This example concerns the AP2/ERF domain-containing protein, a viral protein that may be shown here as one domain of a longer chain, and a 70-residue minibinder directed against it.

Target sequence: MSHNGLRTIEEEQRGIDEFLKTVSVDVHTGKIIRTSHKRSDLIGKEVGSKIKGGYTRVYFKSKGYLRHRIIYYVATGKLPDVIDHKNGVEAGDGIDNLREANQSRNSQNRKRRKEGTSIFKGVCVRNQPTGIRYIAQIMVDGKVKHIGSYSDELEAAKAYDQEAIKHFGEFAKLNLAQAKE

Starting binder, the first parent sequence: MSLRERIVYGIIAYALKRVGDEDMADDVSDLVRRLRRRGYSARDILIAVYYRMYEFLDDELKDLFRSGLQ

Structure prediction before any mutation:
């Protein structure tokens, strides 16, 4: 299963490279152990949590990564679009159970979401024929300025924040100020 | 603690338990503590946590966070 399509392969690879600085990876067992953390009680513990479908997902710096993709990358130096489990997910994420798959994901159910405002300021949710869209807009001098249309809610929120800084400077009420700084 | 604060922290606690990732729970808890020390409102804290947890939230949890704004 891919990484939710939220990031390019290159972005995913960079994130994994940073994550690998904090862990020890055993490609044969498919286990990842924390080796560096500010909380000493987490050091030595296995990293990751189970998600729907039996996959294990790793949390690192606000991002999710699939454990089997990390294992394959460490073992082979490659990060293909699709990595499959030879004997099913239940046989674990050890490299011997993993293979590159050449099949693309053609089928996509159009996700729908309740339209209206997002939790983020300046972001609206719209269902369009191409899928869910997040529209970033900002009010300046009584006029609505269209910032952009995004498939990712967080990108719309970031775009709003960047535009708000241009117009309101240090007094901008940003969506992501707490998370960023 | 106000009723709004109890609702917000209840939503955050529930979402952390439902997701069940210890690294995320640590990161989010630290974020909440830092924002409280700086005097951020419960509303702003809920938004910050939503951003931090975003990739781990399903649609039902996303809607729950929105309900915490009113």
């Amino acid at each position: 299963m891919s990484h939710n399509g939220l990031r390019t392969i290159e972005e995913e690879q960079r994130g994994i490279d940073e994550f690998l600085k904090t862990v020890s990876v055993d490609v044969h067992t498919g286990k990842i152990i924390r080796t560096s953390h500010k909380r000493s009680d987490l050091i030595g513990k296995e990293v990751g949590s189970k998600i729907k479908g039996g996959y294990t997902r790793v949390y690192f710096k606000s991002k999710g990564y699939l454990r089997h993709r990390i294992i394959y990358y460490v073992a082979t130096g490659k990060l293909p679009d699709v990595i499959d489990h030879k004997n099913g997910v239940e046989a674990g994420d050890g490299i011997d159970n993993l293979r590159e798959a050449n099949q693309s994901r053609n089928s996509q159910n159009r996700k729908r979401r309740k339209e209206g405002t997002s939790i983020f300021k300046g972001v609206c949710v719209r269902n369009q024929p191409t899928g869910i869209r997040y529209i970033a807009q900002i009010m300046v001098d009584g006029k609505v300025k269209h910032i952009g249309s995004y498939s990712d809610e967080l990108e719309a929120a970031k775009a709003y924040d960047q535009e708000a800084i241009k117009h309101f400077g240090e007094f901008a009420k940003l969506n992501l100020a707490q998370a960023k700084e | 603690m106000s009723l709004r604060e109890r609702i917000v922290y209840g939503i955050i606690a529930y979402a952390l338990k439902r997701v069940g990732d210890e690294d995320m729970a640590d990161d989010v808890s630290d974020l909440v503590r830092r924002l409280r020390r700086r005097g951020y409102s419960a509303r702003d804290i809920l938004i910050a946590v939503y951003y931090r947890m975003y990739e781990f939230l399903d649609d039902e949890l996303k809607d729950l966070f929105r309900s915490g704004l009113q």

The structures were computed, and whether each change helped or hurt binding was likewise a computational prediction that no measurement has confirmed.

The first design carried two replacements, Arg52Lys in helix 3 and Arg66Pro in helix 4. In the parent sequence, Arg52 lay against the target's Ser62, while the side chain of Arg66 hydrogen-bonded to the backbone of the target's Thr117. It was the Arg52Lys, Arg66Pro variant whose binding was assessed, and that binding was predicted to be on par with that of the parent sequence, which was therefore kept. Lys52 formed a hydrogen bond to Ser62, and Pro66 rested on Ile119 instead of bonding to Thr117. The exchange of one modest contact for another at each position probably explains the small net effect.

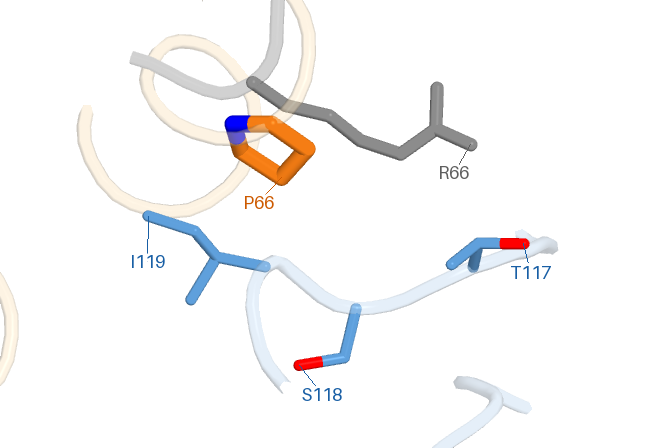
Close-up of Arg66Pro with the target's Thr117, Ser118 and Ile119; the old side chain is gray, the new one orange and the target's residues blue. Throughout, dashed lines are the polar contacts of just the one model drawn; a bond that most other predictions lack is treated as absent in the text.

The next design combined Ile47Leu and Glu55Gln, both in helix 3. Ile47 packed against the target's Ile119 and Phe120. Glu55 was far busier: it formed a salt bridge with Arg7, lay against Leu6 and Lys63, and hydrogen-bonded through its side chain to the backbone of Gly64 and through its own backbone to Arg57. For Ile47Leu with Glu55Gln, binding to the target was predicted to be lower, and the parent sequence stayed. The model could not place this variant reliably, so its new contacts are unknown. A likely factor is that glutamine, being neutral, cannot form the salt bridge with Arg7, although the change at residue 47 was not tested separately.

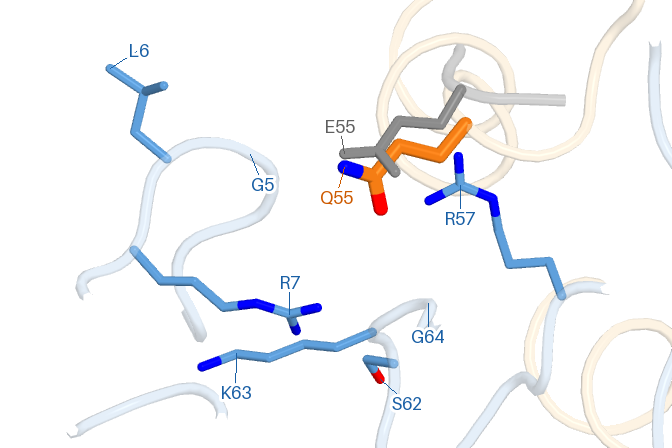
Close-up of Glu55Gln with the target's Arg7, Arg57, Lys63 and Gly64 among the residues drawn.

Asp26Glu and Leu31Tyr, both in helix 2, came next. Asp26 packed on the target's Arg39 and formed a salt bridge with it; Leu31 only grazed Gln178. Against the target, the pair was predicted to make for a worse binder, and the parent sequence was retained. No trustworthy placement was obtained. Glutamate keeps the negative charge of aspartate, so loss of charge cannot be the reason; the extra bulk at one or both positions may be.

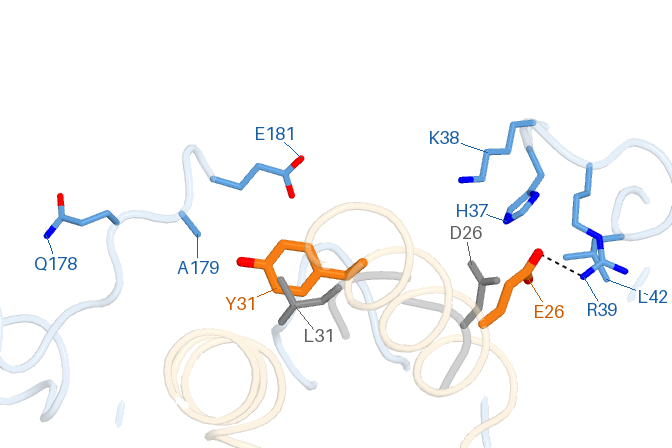
Close-up of Asp26Glu and Leu31Tyr with the target's Lys38, Arg39, Leu42 and Gln178 among the residues drawn.

The following design paired Glu22Pro, in helix 2, with Phe65Tyr, in helix 4. Both original residues sat at the margin of the interface, Glu22 making slight contact with the target's Leu42 and Phe65 with Ile119. Introducing the two replacements gave a predicted decline in binding, so the parent sequence did not change. The pose was again uncertain, and the faint original contacts do not account for the loss.

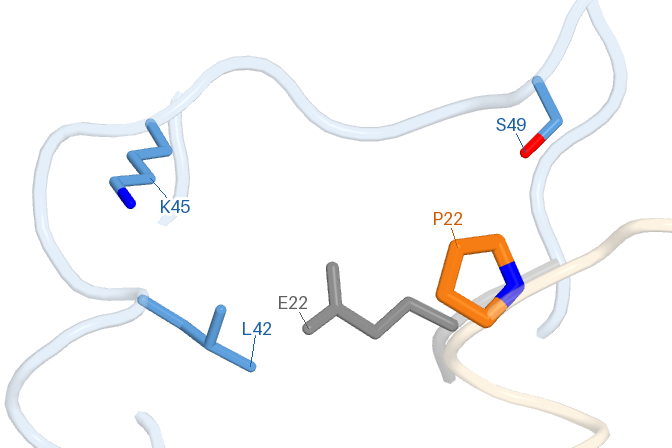
Close-up of Glu22Pro with the target's Leu42, Lys45 and Ser49.

Asp26 was then replaced a second time, by alanine, together with Asp44Glu in helix 3. Asp26 still held its salt bridge to the target's Arg39, and the backbone of Asp44 hydrogen-bonded to Gln178. The Asp26Ala, Asp44Glu variant was predicted to bind more strongly than the parent sequence, and it became the new parent. Ala26 still packed on Arg39 but without the salt bridge, and Glu44 had no lasting contact with the target. Elsewhere, the binder's Asp59 gained a salt bridge with Lys111, while Ala48 lost its packing on Gln178. These contacts do not clearly explain the gain, nor do they show which replacement mattered.

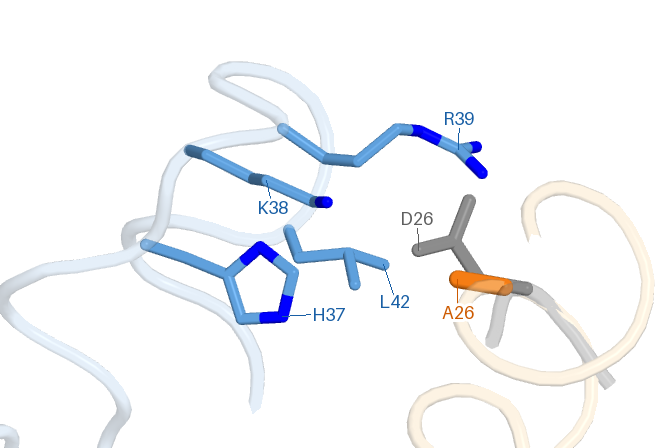
Close-up of Asp26Ala with the target's His37, Lys38, Arg39 and Leu42.

From this new parent, Asp23Ile and Ala26Gly were introduced in helix 2. Asp23 formed a salt bridge with the target's Arg34 and packed on Tyr59; Ala26 lay against Arg39. For this pair, predicted binding was much lower, and the parent sequence was kept. The variant had no dependable pose. Isoleucine carries no charge to pair with Arg34, which may be much of the reason, though the glycine could have contributed.

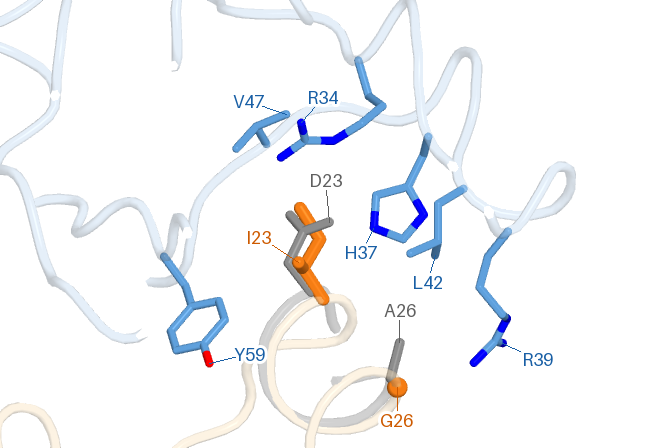
Close-up of Asp23Ile and Ala26Gly, laid onto the earlier design's pose, with the target's Arg34, Arg39 and Tyr59 among the residues drawn.

The next design changed two helix 3 residues, Tyr51Glu and Glu55Asp. Tyr51 packed on the target's Leu154 and Leu176, and Glu55 retained its salt bridge with Arg7, its packing on Leu6 and Lys63, and its side-chain hydrogen bond to the backbone of Gly64. Against the target, this was predicted to be a worse binder, and the parent sequence remained. Glu51 found no stable partner, and Asp55 made only slight contact with Arg57. Phe56 gained packing on Lys63, but Asp23 lost its packing on Tyr59. The likely reason is that a charged residue replaced an aromatic one beside leucines while a shorter acid lost the reach of glutamate.

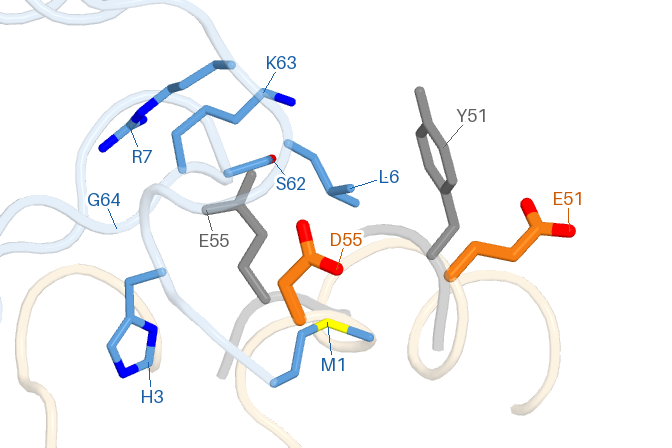
Close-up of Glu55Asp and Tyr51Glu with the target's Leu6, Arg7, Lys63 and Gly64 among the residues drawn.

Tyr40Ile, in a loop, was then joined to Phe56Trp in helix 3. Tyr40 brushed the target's Gln178, whereas Phe56 packed on Arg57, Tyr59 and Gly64. Introducing both led to a large predicted decline in binding, and the parent sequence stood. The new contacts could not be assigned with confidence. Tryptophan is aromatic like phenylalanine but larger, so a lack of room is a plausible cause.

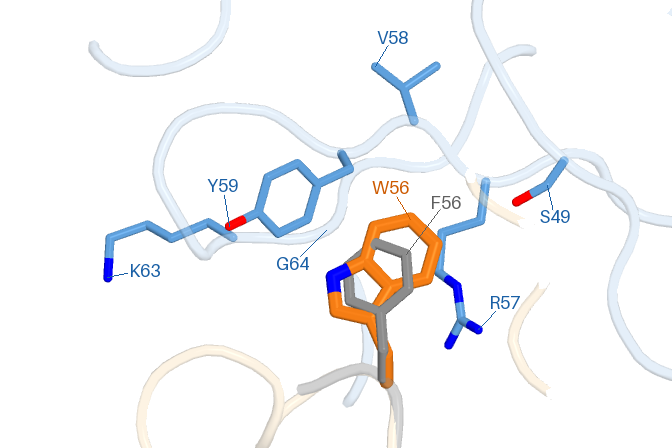
Close-up of Phe56Trp, laid onto the earlier design's pose, with the target's Arg57, Tyr59 and Gly64 among the residues drawn.

Three replacements followed: Leu35Phe in helix 2, Tyr50Val in helix 3 and Asp59Gln in helix 4. Leu35 hardly met the target's Gln178; Tyr50 packed on Ile119 and Phe120 and hydrogen-bonded to Glu153; Asp59 formed its salt bridge with Lys111. The triple variant was predicted to bind about as well as the parent sequence, which was not replaced. Phe35 packed on Ala179, Val50 kept its two hydrophobic neighbors but lost the hydrogen bond, and Gln59 hydrogen-bonded to Arg113. Tyr54 took up a hydrogen bond to Glu153, while Arg66 lost a salt bridge to that same residue. Gains and losses of this kind probably offset one another.

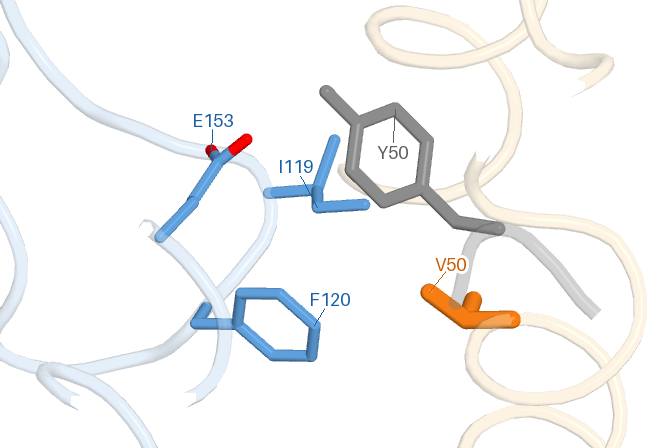
Close-up of Tyr50Val with the target's Ile119, Phe120 and Glu153.

The next design contained Asp21Leu and Tyr40Phe, both in loops, and Tyr50Trp in helix 3. Asp21 hydrogen-bonded to the target's Ser49 and packed against it, Tyr40 lightly touched Gln178, and Tyr50 had the contacts just described for the parent. For this combination, predicted binding was far lower, and the parent sequence was unchanged. The interface could not be modelled reliably. Leucine cannot replace the side-chain hydrogen bonding of aspartate, a possible cause, but the bulkier Trp50 may also have contributed.

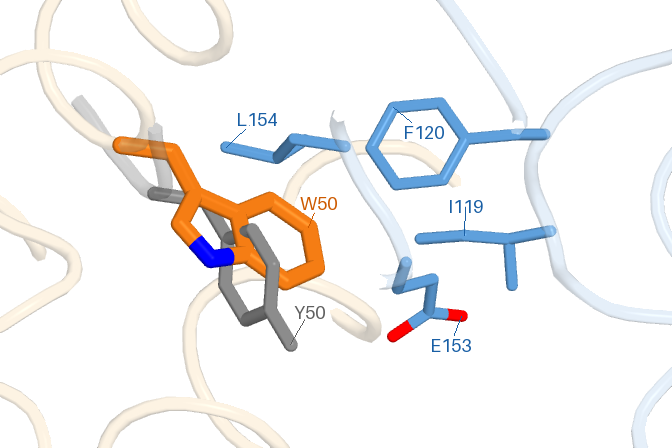
Close-up of Tyr50Trp with the target's Ile119, Phe120, Glu153 and Leu154.

Position 21 was changed again in a design with Asp21Ala, Leu31Ile and Asp59Lys. The parent residues were Asp21, bonded to the target's Ser49; Leu31, just touching Ala179; and Asp59, in its salt bridge with Lys111. Against the target, the three together were predicted to make a far worse binder, and the parent sequence was retained. No firm pose emerged. Lysine at position 59 would put a positive charge where a negative one had faced Lys111, and alanine at 21 has no polar side-chain group to offer Ser49; either could underlie the loss.

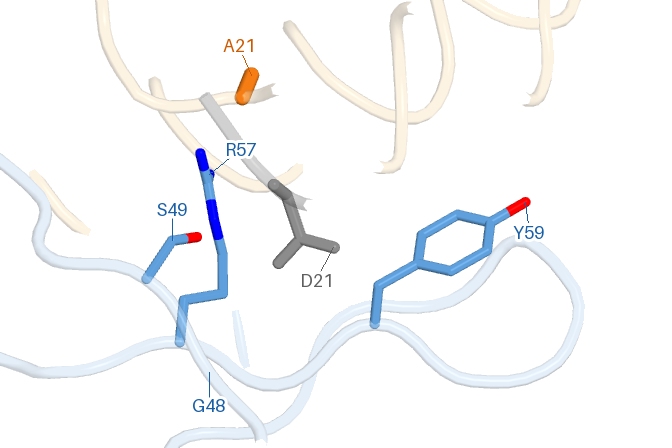
Close-up of Asp21Ala, laid onto the earlier design's pose, with the target's Gly48, Ser49, Arg57 and Tyr59.

Asp27Ile, in helix 2, was next combined with Leu69Ile, in helix 4. Asp27 hydrogen-bonded to the target's Tyr59 and packed on it, and Leu69 packed on Ile119. Introducing this pair gave a steep predicted decline in binding, leaving the parent sequence in place. The variant's contacts remained unresolved. Isoleucine has no side-chain group able to hydrogen-bond to Tyr59, whereas Leu69Ile exchanged one hydrophobic residue for another, so the change at 27 is the likelier source, though not a proven one.

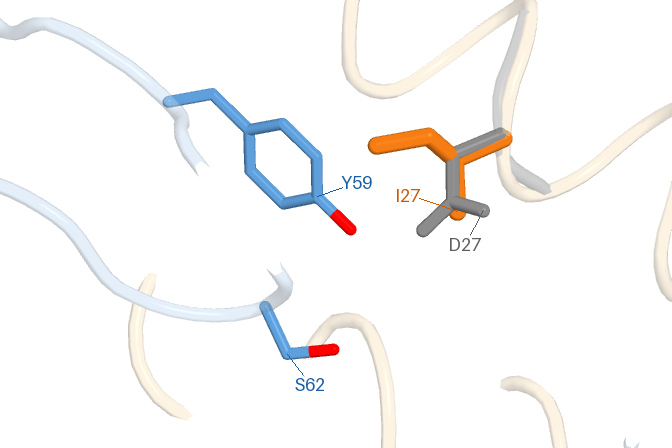
Close-up of Asp27Ile, laid onto the earlier design's pose, with the target's Tyr59 and Ser62.

Asp23Leu, Arg52Phe and Arg66Ala were then tried together. Asp23 paired with the target's Arg34, and Arg52 hydrogen-bonded to Ser62. Arg66 formed a salt bridge with Glu153 and packed on Ile119, although it also lay near the like-charged Arg113. The triple variant was predicted to bind far more weakly than the parent sequence, which was kept. Its pose was not credible enough to interpret. All three replacements removed charge, and the loss of the Asp23 pairing with Arg34 is a reasonable suspect.

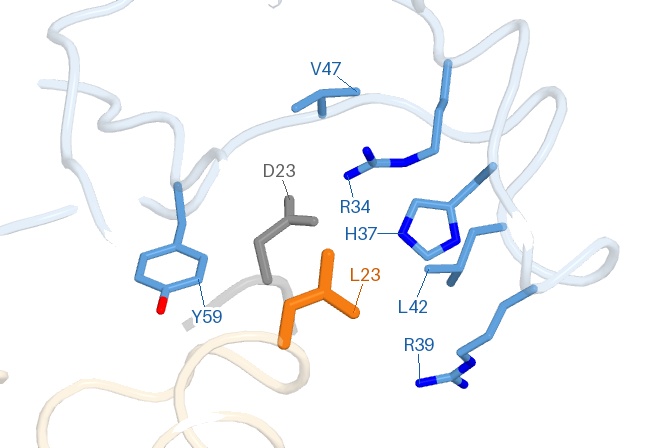
Close-up of Asp23Leu with the target's Arg34, Arg39 and Tyr59 among the residues drawn.

The next design carried Glu22Arg in helix 2 and Arg52Gln in helix 3. In the parent sequence, Glu22 formed a salt bridge with the target's Lys45, and Arg52 hydrogen-bonded to Ser62. For Glu22Arg with Arg52Gln, binding was predicted to be higher, and this design became the parent. Arg22 packed on Leu42 and Lys45, and its side chain hydrogen-bonded to the backbone of Glu46; Gln52 hydrogen-bonded to Tyr59. Asp23 now packed on Arg34 rather than Tyr59. The new hydrogen bonds may have more than repaid the lost salt bridge, but the two replacements were not separated.

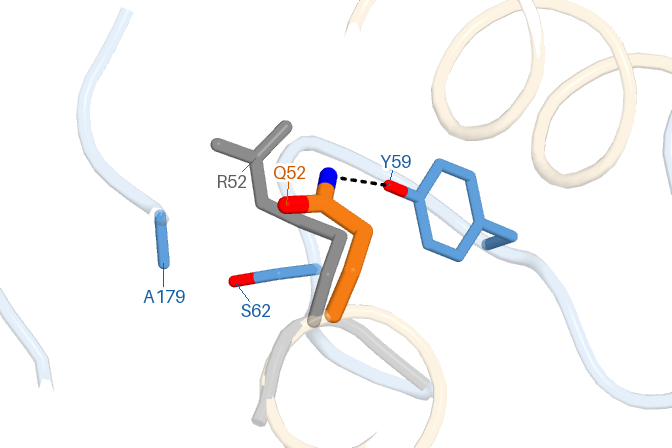
Close-up of Arg52Gln with the target's Tyr59, Ser62 and Ala179.

Met1Asp, at the start of the chain, was then paired with Tyr51Val in helix 3. Met1 had no lasting contact with the target, while Tyr51 packed on Phe120, Leu154, Ala157 and Leu176. Against the target, this variant was predicted to be a worse binder, and the parent sequence was unchanged. Asp1 also stayed free of the target, and Val51 reached only Phe120 and Ala179. Tyr54 gained packing on and a hydrogen bond to Asp152. The smaller valine probably covered less of the hydrophobic surface.

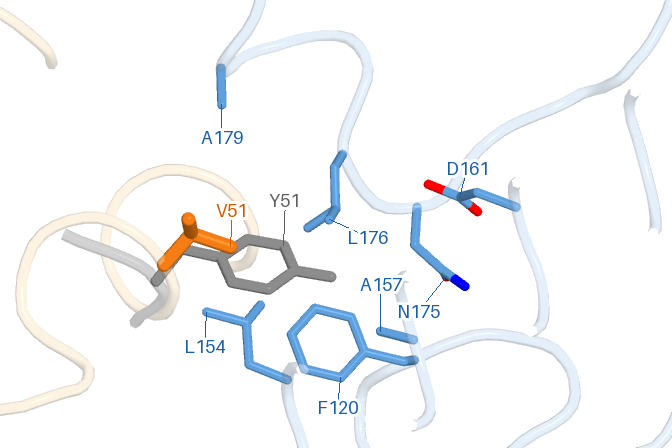
Close-up of Tyr51Val with the target's Phe120, Leu154, Ala157 and Leu176 among the residues drawn.

Three replacements made up the following design: Ala13Arg and Val19Ile in helix 1, and Ala48Ser in helix 3. Ala13 and Ala48 had no stable contact with the target, and Val19 barely reached Ser49. Introducing all three gave a predicted improvement in binding, and the design was adopted as the parent. Arg13 still did not touch the target, Ile19 remained at the edge of Ser49, and Ser48 came only marginally close to Lys158 and Gln162. The binder shifted on the target, and Tyr50 lost its packing on Phe120. The direct contacts do not explain the gain.

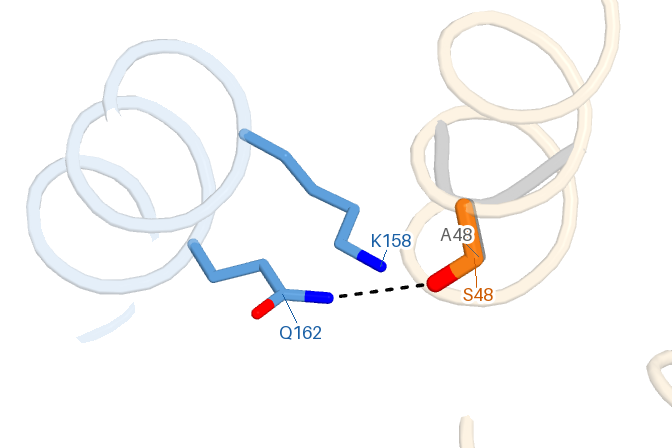
Close-up of Ala48Ser, with the old binder laid onto the new pose, and the target's Lys158 and Gln162.

In the shifted pose, Tyr51Val was tested again, this time with Ala42Ser, also in helix 3. Ala42 did not touch the target; Tyr51 now packed on Ala157, Lys158 and Asp161 and hydrogen-bonded to Asp161. The Ala42Ser, Tyr51Val variant was predicted to bind more weakly than the parent sequence, which remained in use. Ser42 made no contact, and Val51 packed on Phe120, Leu176 and Ala179 as the pose moved once more. Tyr50 recovered a hydrogen bond to Glu153, but Asp21 lost its bond to Ser49. Valine, smaller and nonpolar, could not replace tyrosine's hydrogen bond to Asp161, a likely part of the loss.

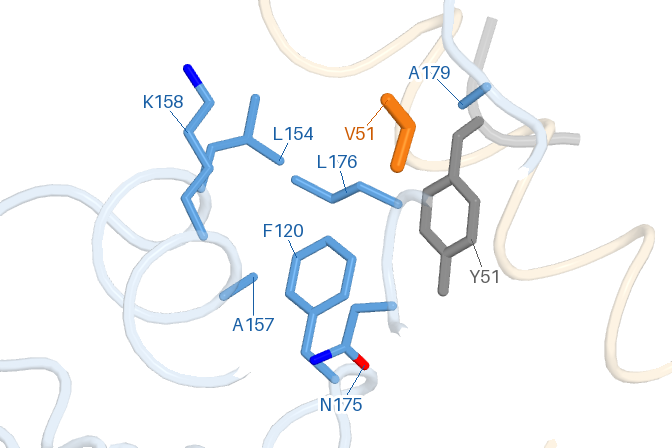
Close-up of Tyr51Val with the target's Phe120, Ala157, Lys158 and Leu176 among the residues drawn.

Another design combined Arg22Lys and Asp23Asn in helix 2 with Ser48Ala in helix 3. Arg22 packed on the target's Leu42 and Lys45 and hydrogen-bonded to the backbone of Glu46, Asp23 formed its salt bridge with Arg34, and Ser48 lay at the fringe near Lys158 and Gln162. For this combination, predicted binding was much lower, and the parent sequence was not displaced. No reliable pose was available. Asparagine is close to aspartate in size but neutral, so the lost charge pairing with Arg34 is a plausible cause, with the other two changes still in question.

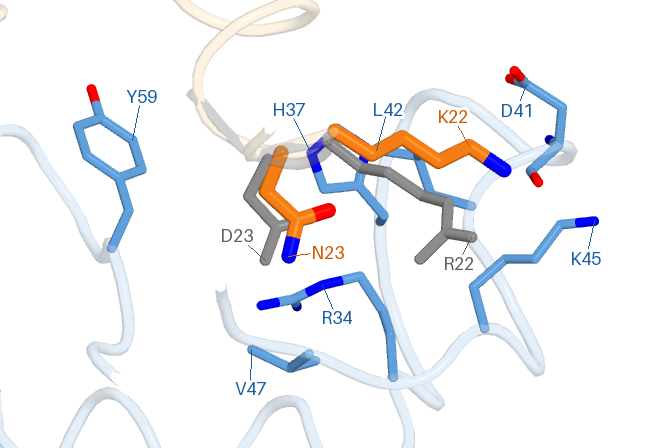
Close-up of Asp23Asn and Arg22Lys, laid onto the earlier design's pose, with the target's Arg34, Leu42, Lys45 and Tyr59 among the residues drawn.

The best design overall was thus the one that introduced Ala13Arg, Val19Ile and Ala48Ser, on top of Asp26Ala, Asp44Glu, Glu22Arg and Arg52Gln. Its binding was predicted to be far stronger than that of the starting binder.

Final binder sequence: MSLRERIVYGIIRYALKRIGDRDMAADVSDLVRRLRRRGYSAREILISVYYQMYEFLDDELKDLFRSGLQ

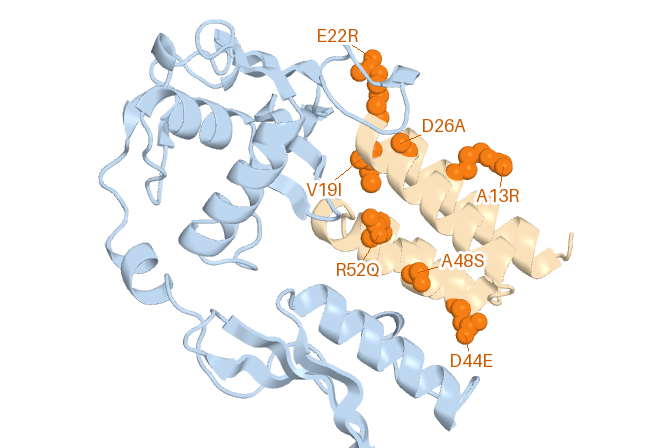
The whole final complex, with the target pale blue, the binder pale orange and the side chains that differ from the start shown as orange spheres.

Taken together, the predictions favor a binder that presents acids to the target's polar and basic surface and aromatic residues to its less polar patches. In helix 2 and the loop before it, Asp23 faces Arg34, Asp27 faces Tyr59 and Asp21 faces Ser49. Every replacement tried at these positions accompanied a large predicted loss, including the neutral but similarly sized Asp23Asn, so an acid is the prudent choice at each. In helix 3, Glu55 appears to need both its charge and its length, since neither glutamine nor aspartate served in its place.

Tyr51 has the clearest support: glutamate failed there, and valine failed twice beside partners that touched nothing. A large aromatic residue able to hydrogen-bond is favored. Phe56 is best left as phenylalanine, although tryptophan was tried only once, alongside another change.

Other positions allow more freedom. Residue 22 did best as arginine, and residue 52 accepted lysine or glutamine, whereas phenylalanine there coincided with a large loss. Residue 26 did best as alanine, even without its salt bridge. At 59, glutamine was tolerated in company, but lysine, facing Lys111, is better avoided. Because every design changed at least two residues, these lessons remain predictions about combinations, and single replacements would be needed to assign credit or blame.